# Fitting a nanobody to an XRE-family helix-turn-helix domain

A site that mixes oily and charged side chains poses a chemical problem: a binder must cover the nonpolar surface without stranding charges away from water. Here that site lies on the XRE-family helix-turn-helix domain of a DNA-binding transcriptional regulator from Oceanospirillaceae, and the binder is a nanobody.

Target sequence: MGMSISVSEKIRAIRDSEGMGRKAFADKLGISQRTLESIENKGTDPSSSILKAICKGYPAYTFWLTLDTVNPEIGQISPELKETASEYGKTGTDTE

Starting nanobody: EVQLVESGGGLVQAGGSLRLSCVASGITIEDATIAWYRQPPGNERDWVATILDDAAYYADSVKGRFTVSRDNAKNTLYLQMNSLEPEDTATYYCWDVNNIIWGQGTLVTVSS

A model of the two together, with the target as the first chain:
């Protein structure tokens, strides 16, 4: 059983999970901030080029964004799964 | 050109601890998604843990007992194994998810 939310809602969730503001997220993906605002605030369906840009910039969410599934064995995650990992088993930058 | 070399395996008593190493060359471990797998004798490879960015993900069977970590300066991934049980006996492998490169493995034997 999986939770099903819209692609637009998933895009916002990815951005929030990565701790990024809209401008930084849009800049990283090479898309306009206005386009991102339309997707997130108005629920506008992203074009295939926008989806591709997101999956290229954040490949770990590709399965979740497009197929509603995760597979941490091969590094495919969701914001919910990442939140659990960050709270318990997080590995930090080495100090050596 | 990409290589992963596991080490640190050996014979250990049940309840004991062991730390495995995975030394990478040809890739930067900080930028990679690396997983630990294990293959018990006569069985299929089982997923153990994956490190991705600043997070670690664990199979339920090892959660709370095993911890992954990185030493970016040494380009090395570690698997700290505590509270070992005989069913943890296996050859342990590290695997680069994106380049589909496996190491040669390191054998861990846990005796009762």
């Amino acid at each position: 059983m999986g939770m099903s939310i819209s692609v637009s809602e998933k895009i916002r969730a990815i951005r929030d999970s990565e701790g990024m503001g809209r401008k930084a997220f849009a800049d990283k993906l090479g898309i306009s901030q206005r386009t991102l605002e339309s997707i997130e605030n108005k629920g506008t369906d992203p074009s295939s080029s926008i989806l591709k840009a997101i999956c290229k910039g954040y490949p770990a969410y590709t399965f979740w964004l497009t197929l509603d599934t995760v597979n941490p064995e091969i590094g495919q995650i969701s914001p919910e799964l990442k939140e659990t990992a960050s709270e318990y088993g997080k590995t930090g930058t080495d100090t050596e | 050109e990409v290589q992963l070399v596991e080490s640190g395996g050996g014979l250990v008593q049940a309840g004991g601890s062991l730390r495995l190493s995975c030394v990478a060359s040809g890739i930067t471990i900080e930028d990679a998604t690396i997983a630990w797998y294990r293959q018990p004798p006569g069985n299929e490879r089982d997923w153990v843990a994956t490190i991705l960015d600043d997070a670690a993900y664990y199979a339920d069977s090892v959660k709370g007992r095993f911890t992954v970590s990185r030493d970016n300066a040494k380009n090395t991934l570690y698997l700290q194994m505590n509270s070992l049980e005989p069913e943890d006996t296996a050859t342990y492998y590290c695997w680069d998810v994106n380049n589909i490169i496996w190491g040669q493995g390191t054998l861990v034997t846990v005796s009762s």

All structures and binding outcomes here are computed predictions, not experimental findings. Numbering runs sequentially along each chain and follows no antibody scheme. Every swap is in the binder, and each variant is built on and compared with the baseline, the best design so far.

## p.Ala55Thr and p.Tyr57Thr

In the binder's CDR2 loop, Ala55 grazes target Ala85, while Tyr57 lies against target Pro72, Ile77, Leu81, Lys82 and Ala85. Suppose both become threonine. Is the nanobody predicted to be a poorer binder?

Yes, a far poorer one, with no reliable pose. Threonine probably cannot cover the ring's largely nonpolar patch, though either swap could contribute.

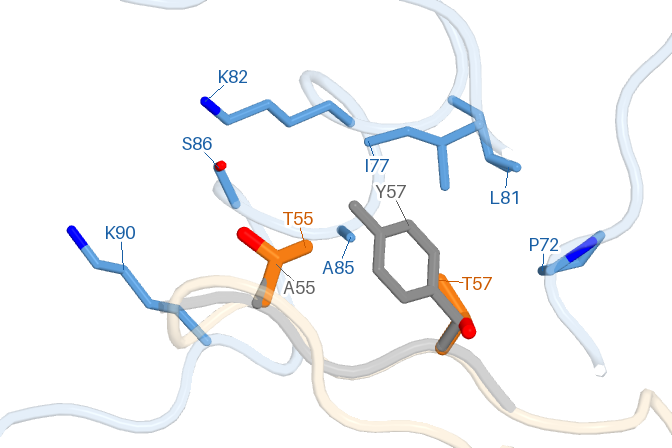
p.Tyr57Thr and p.Ala55Thr overlaid on the baseline pose near target Pro72, Ile77 and Ala85, with old side chains gray, new ones orange and target residues blue. Only one of the repeated predictions is pictured each time, with dashes for its possible hydrogen bonds; the text follows the consensus of the predictions, so the two can differ.

## p.Ala56Glu and p.Tyr57Val

Binder Ala56 only brushes target Ala85, next to Tyr57 on its patch. Could these swaps cost the binder some predicted grip?

Yes, the grip loosens greatly, and no dependable pose emerges. Valine is nonpolar but perhaps too short; the added charge is another possible cause.

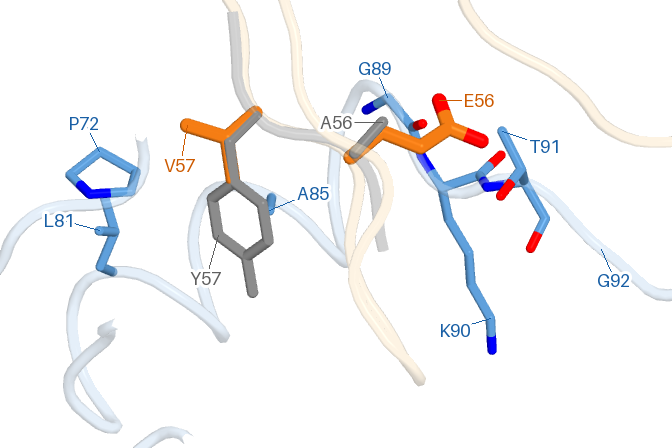
p.Tyr57Val and p.Ala56Glu overlaid on the baseline pose near target Pro72, Leu81 and Ala85.

## p.Ile51Arg, p.Asp53Ile, p.Tyr57Trp and p.Val97Thr

Binder Ile51 and Asp53 have no steady partners, Tyr57 covers its patch, and Val97 in CDR3 rests on target Ile74. What do these swaps do to predicted binding?

They impair it, leaving the pose uncertain. Tryptophan may be too bulky and threonine too polar, but the effects cannot be separated.

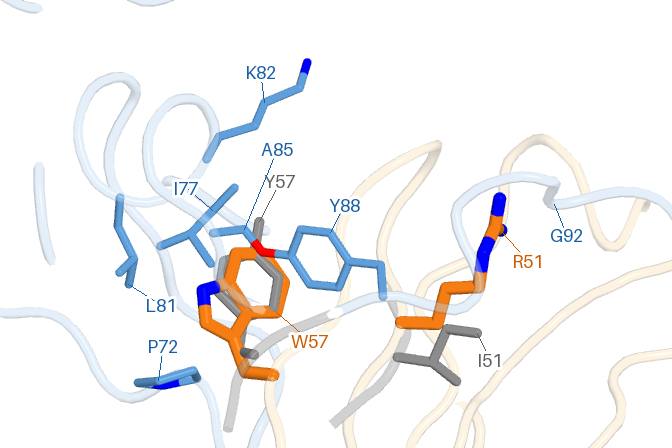
p.Tyr57Trp and p.Ile51Arg near target Pro72, Ile77 and Tyr88.

## p.Leu52Ile, p.Asp53Asn, p.Ala56Pro and p.Tyr58Asp

Binder Leu52 meets target Ala60, Gly75 and Ile77, Ala56 skims target Ala85, and Asp53 and Tyr58 make no lasting contact. Does this variant hold on as well in the model?

No, far less well, and its placement is unresolved. Keeping Tyr57 is not enough; proline, which restricts the backbone, may help distort CDR2.

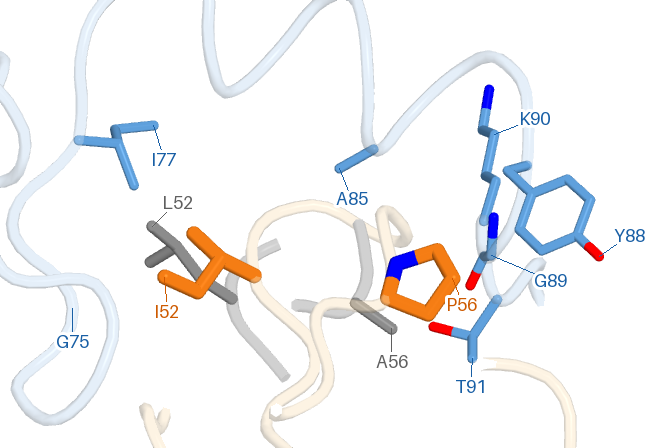
p.Leu52Ile and p.Ala56Pro overlaid on the baseline pose near target Gly75, Ile77 and Ala85.

## p.Tyr57Gln

This swap replaces only the binder ring lying across target Pro72, Ile77, Leu81, Lys82 and Ala85. Does it improve predicted affinity?

No, predicted affinity drops sharply, with no credible pose. This isolates position 57: a flexible, polar amide seems a poor substitute for a flat hydrophobic face.

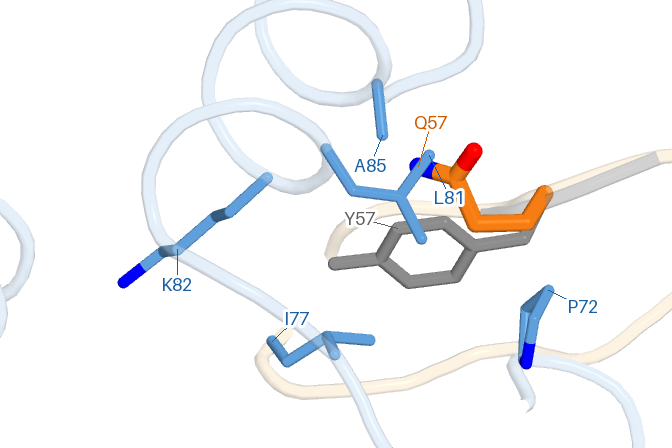
p.Tyr57Gln overlaid on the baseline pose near target Pro72, Ile77 and Leu81.

## p.Ala56Ile and p.Tyr57Phe

Suppose the binder gets isoleucine where Ala56 grazes target Ala85, and phenylalanine where Tyr57 covers its patch. Is it predicted to bind more poorly?

No, better, and this variant becomes the baseline. Phe57 keeps the ring's partners except target Lys82, while Ile56 still only grazes Ala85. The pose shifts: binder Asp53 gains a salt bridge to Lys82, binder Trp47 leaves target Pro72, and binder Leu52 leaves target Ala60. A ring without a hydroxyl may suit this oily patch, though the swaps share the credit.

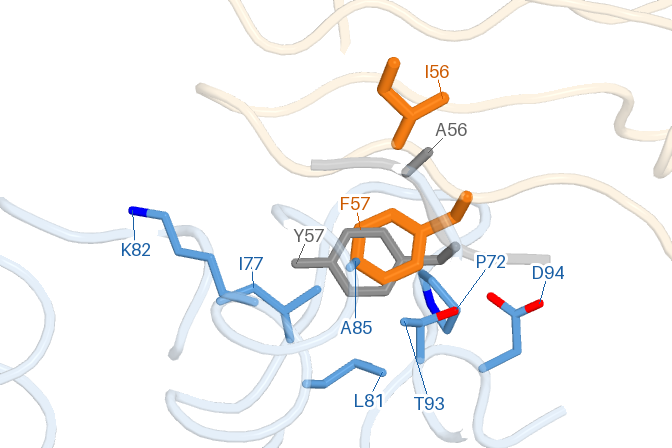
p.Tyr57Phe and p.Ala56Ile near target Pro72, Ile77, Leu81 and Ala85.

## p.Thr50Tyr, p.Asp54Ser, p.Ala55Val and p.Phe57Trp

Binder Thr50 hydrogen-bonds to the backbone of target Pro72 and Glu73. Asp54 brushes target Ala85 and Ser86, Ala55 meets target Lys82 and Ala85, and Phe57 covers the oily patch. Could these swaps weaken the predicted grip?

Yes, severely, and no trustworthy pose remains. Larger side chains at 50 and 57 may crowd the target's Pro72 loop.

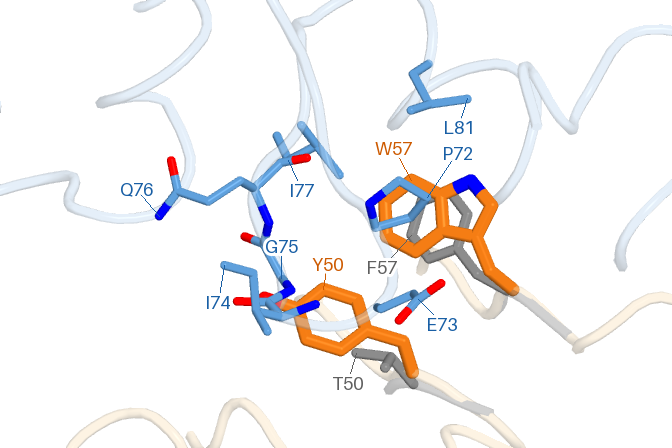
p.Phe57Trp and p.Thr50Tyr overlaid on the baseline pose near target Pro72, Glu73 and Ile77.

## p.Thr50Ile, p.Leu52Thr, p.Asp54Ser and p.Asn98Tyr

Binder Thr50 bonds to the target backbone, Leu52 leans on target Lys82, Asp54 skims target Ala85 and Ser86, and Asn98 grazes target Pro59. How does predicted binding respond?

It is badly impaired, with no settled pose. Isoleucine branches like threonine but lacks its hydrogen-bonding hydroxyl, one plausible cause among several.

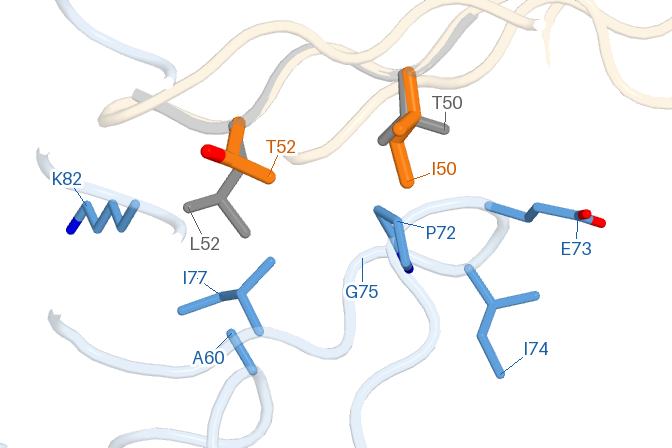
p.Thr50Ile and p.Leu52Thr overlaid on the baseline pose near target Pro72, Glu73 and Lys82.

## p.Ala35Val and p.Asn98Leu

Binder Ala35 in CDR1 lightly touches target Glu73, as Asn98 does target Pro59. With these greasier replacements, does the variant hold on as well in the model?

No, much less well, and it cannot be placed reliably. Such faint contacts do not explain so large a loss.

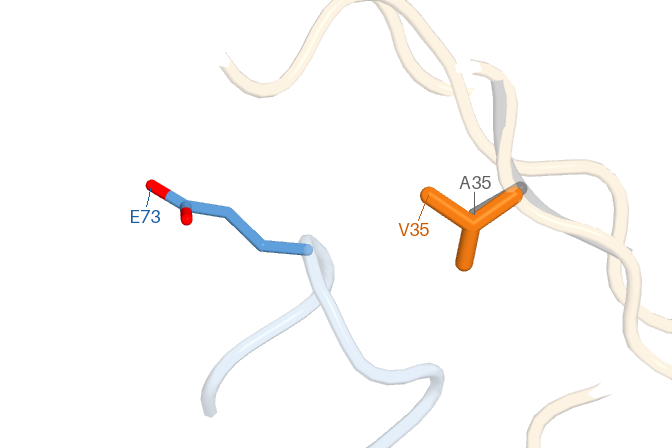
p.Ala35Val overlaid on the baseline pose near target Glu73.

## p.Thr50Lys and p.Tyr58Arg

Binder Thr50 bonds to the backbone of target Pro72 and Glu73, while Tyr58 has no steady partner. Does adding positive charge improve predicted affinity?

No, it falls steeply, and the pose is undetermined. Despite the target's acidic Glu73 nearby, long lysine probably cannot reproduce threonine's short-range bonds; the arginine may matter too.

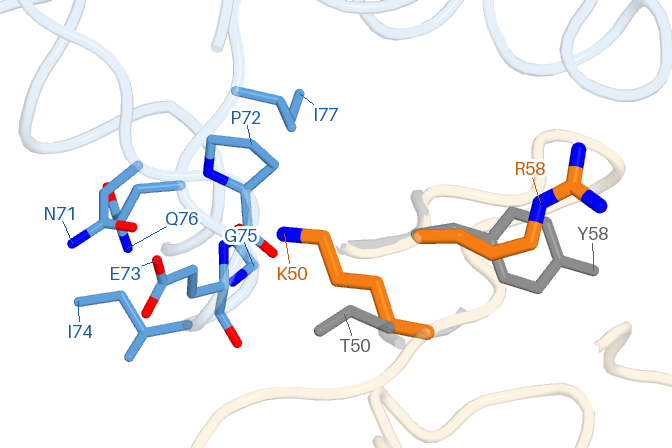
p.Thr50Lys and p.Tyr58Arg overlaid on the baseline pose near target Pro72 and Glu73.

## p.Ala35Tyr, p.Asp53Ser, p.Phe57Ile and p.Tyr58Glu

Binder Ala35 brushes target Glu73, Asp53 pairs with target Lys82 near the like-charged target Glu18, Phe57 covers its patch, and Tyr58 lacks a partner. Suppose all four change. Is a poorer binder expected?

Yes, a far poorer one, without a convincing pose. Removing both the ring and the salt-bridging carboxylate is a likely reason.

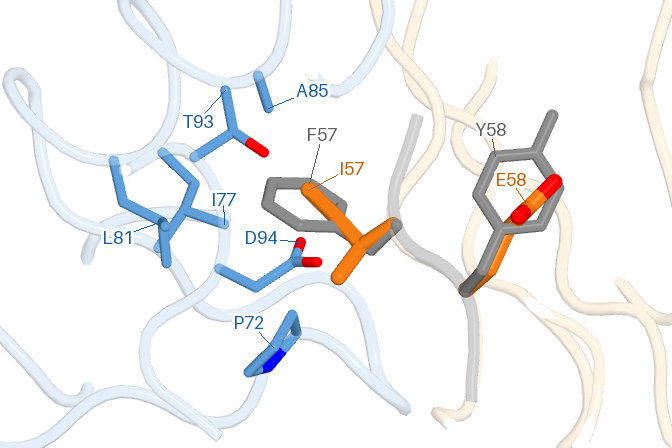
p.Phe57Ile and p.Tyr58Glu overlaid on the baseline pose near target Pro72, Ile77 and Leu81.

## p.Ala55Thr and p.Val97Tyr

Binder Ala55 sits against target Lys82 and Ala85, and Val97 against target Ile74. Could these swaps cost some predicted grip?

Yes, it loosens. Thr55 keeps only Ala85, while Tyr97 touches Ile74 and target Glu73, bonding to the latter's backbone. In the shifted pose, binder Tyr37 also bonds to Glu73, but binder Trp95 leaves Ile74 and Asp53 loses its salt bridge. The new hydrogen bonds apparently do not repay those losses.

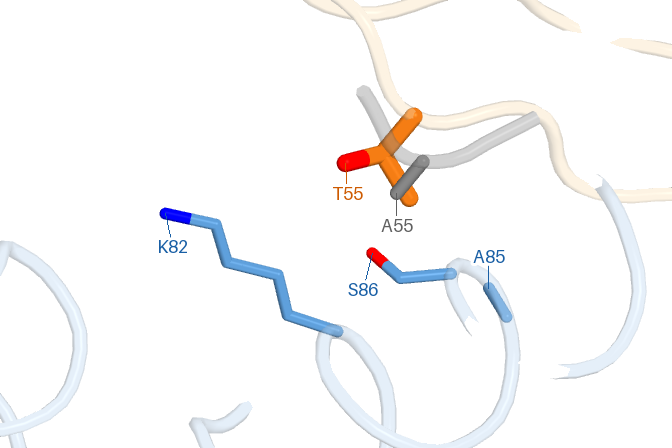
p.Ala55Thr near target Lys82, Ala85 and Ser86.

## p.Ala55Pro

Here only binder Ala55, nestled against target Lys82 and Ala85, changes. What happens to predicted binding?

It is impaired. Pro55 merely skims those residues and target Ser86, the pose moves, and the salt bridge from binder Asp53 disappears. Proline's rigid backbone probably keeps the loop from settling here.

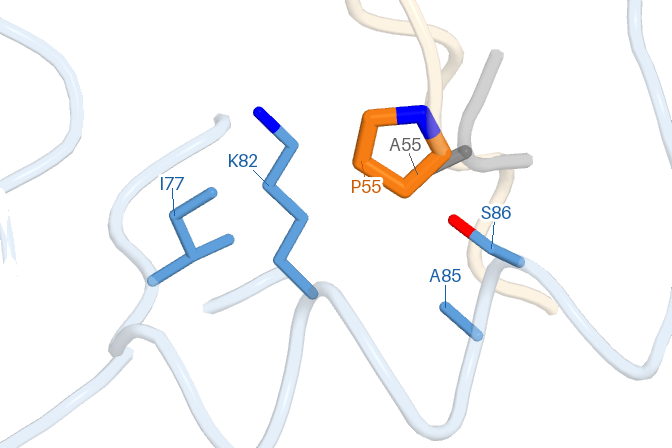
p.Ala55Pro near target Lys82, Ala85 and Ser86.

## p.Ala55Val and p.Ile100Leu

Binder Ala55 contacts target Lys82 and Ala85, whereas Ile100 has no steady target partner. Does this variant hold on as well in the model?

Yes, and even better, so it becomes the baseline. Val55 keeps both partners, Leu100 gains none, and binder Leu52 regains target Ala60. Valine may fit more snugly, but it also appears in an earlier, much poorer variant, and an indirect effect of Leu100 remains possible.

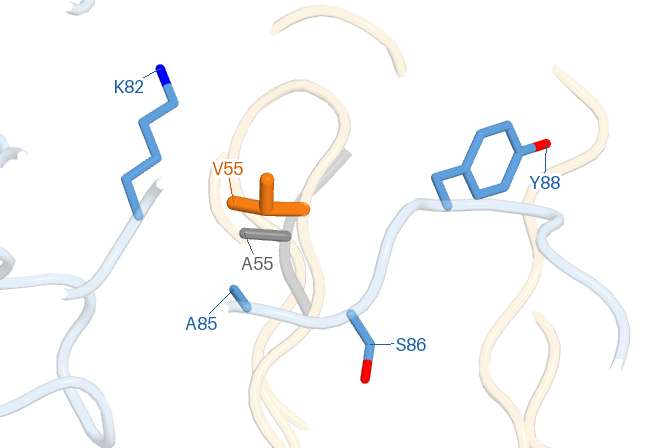
p.Ala55Val near target Lys82, Ala85 and Ser86.

## p.Leu52Tyr

Binder Leu52 now rests on target Ala60 and Gly75. Does tyrosine improve predicted affinity?

Yes, and the swap joins the baseline. Tyr52 lies against target Glu18, Ala60, Ile77 and Lys82 and hydrogen-bonds to Glu18. A nonpolar ring with a polar tip seems well matched to this mixed surface.

As the pose shifts, binder Tyr37 bonds to the target's Glu73 backbone while Thr50 releases it. Binder Trp47 regains target Pro72 and Val55 reaches target Ser86, while binder Ile51 and Asp54 lose contacts with target Tyr88.

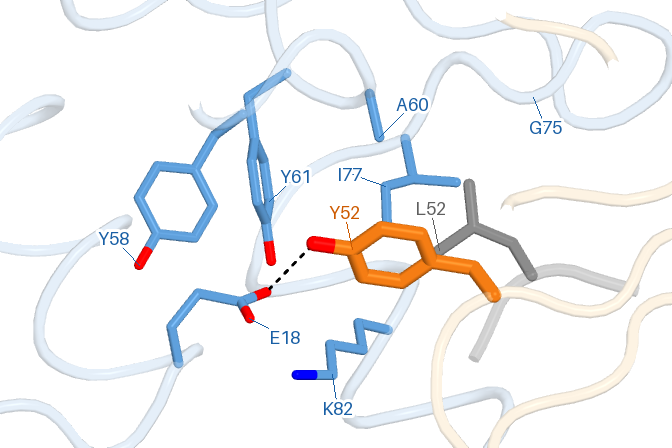
p.Leu52Tyr near target Glu18, Ala60, Ile77 and Lys82.

## p.Glu30Ser, p.Asp53Gln, p.Val55Ala and p.Ile56Val

Binder Glu30 has no steady partner, and Asp53 pairs with target Lys82 close to target Glu18. Val55 touches target Lys82, Ala85 and Ser86, and Ile56 grazes target Ala85 and Gly89. Suppose all four change. Is the binder predicted to be poorer?

No, better, and these swaps are kept. Gln53 hydrogen-bonds to both Glu18 and Lys82, plausibly relieving charge repulsion while retaining a partner. Ala55 touches only Lys82, Val56 bonds backbone to backbone with Ser86, and Ser30 stays clear of the target. Binder Tyr52 stops packing against Glu18 but keeps its hydrogen bond. No single swap can claim the gain.

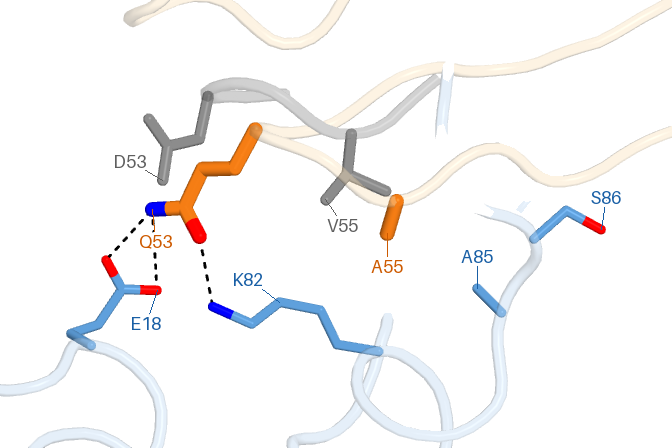
p.Val55Ala and p.Asp53Gln near target Glu18, Lys82 and Ser86.

## What this target wants

That last variant is the best overall, with a confidently modelled interface and far better predicted binding than the start. It carries p.Glu30Ser, p.Leu52Tyr, p.Asp53Gln, p.Ala56Val, p.Tyr57Phe and p.Ile100Leu.

Final nanobody: EVQLVESGGGLVQAGGSLRLSCVASGITISDATIAWYRQPPGNERDWVATIYQDAVFYADSVKGRFTVSRDNAKNTLYLQMNSLEPEDTATYYCWDVNNLIWGQGTLVTVSS

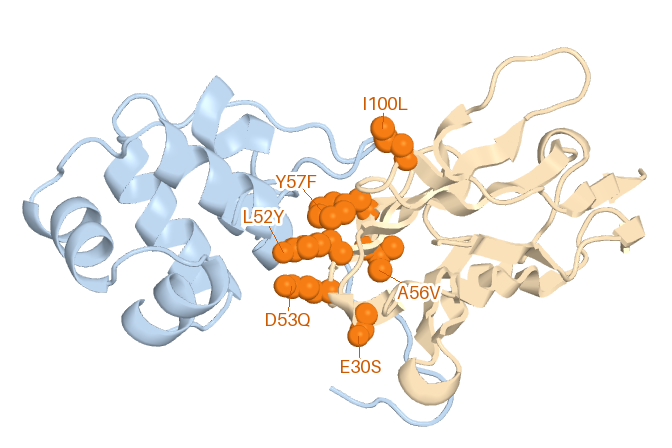
The final complex, with the target pale blue, the binder pale orange and side chains that differ from the start as orange spheres.

The predictions favor an interface centered on CDR2. Binder position 57 wants a six-membered aromatic ring over target Pro72, Ile77, Leu81 and Ala85. Where target Glu18 and Lys82 present opposite charges, the favored partners are neutral hydrogen-bonders, Tyr52 and Gln53. Small nonpolar residues suit 55 and 56, and Thr50 supplies a short bond to the target backbone.

Around this core, binder Trp47 covers target Pro72 and Glu73, Tyr37 bonds to the Glu73 backbone, and Trp95 and Val97 cover target Ile74. Binder Ile51 and Arg70 meet target Tyr88, and Asn98 meets target Pro59.

The predictions argue most directly against glutamine at 57 and proline at 55. More tentatively, since these swaps come only in combination, they disfavor tryptophan or non-aromatic residues at 57, larger residues at 35 or 50, charge at 58, and replacing Val97 or Asn98.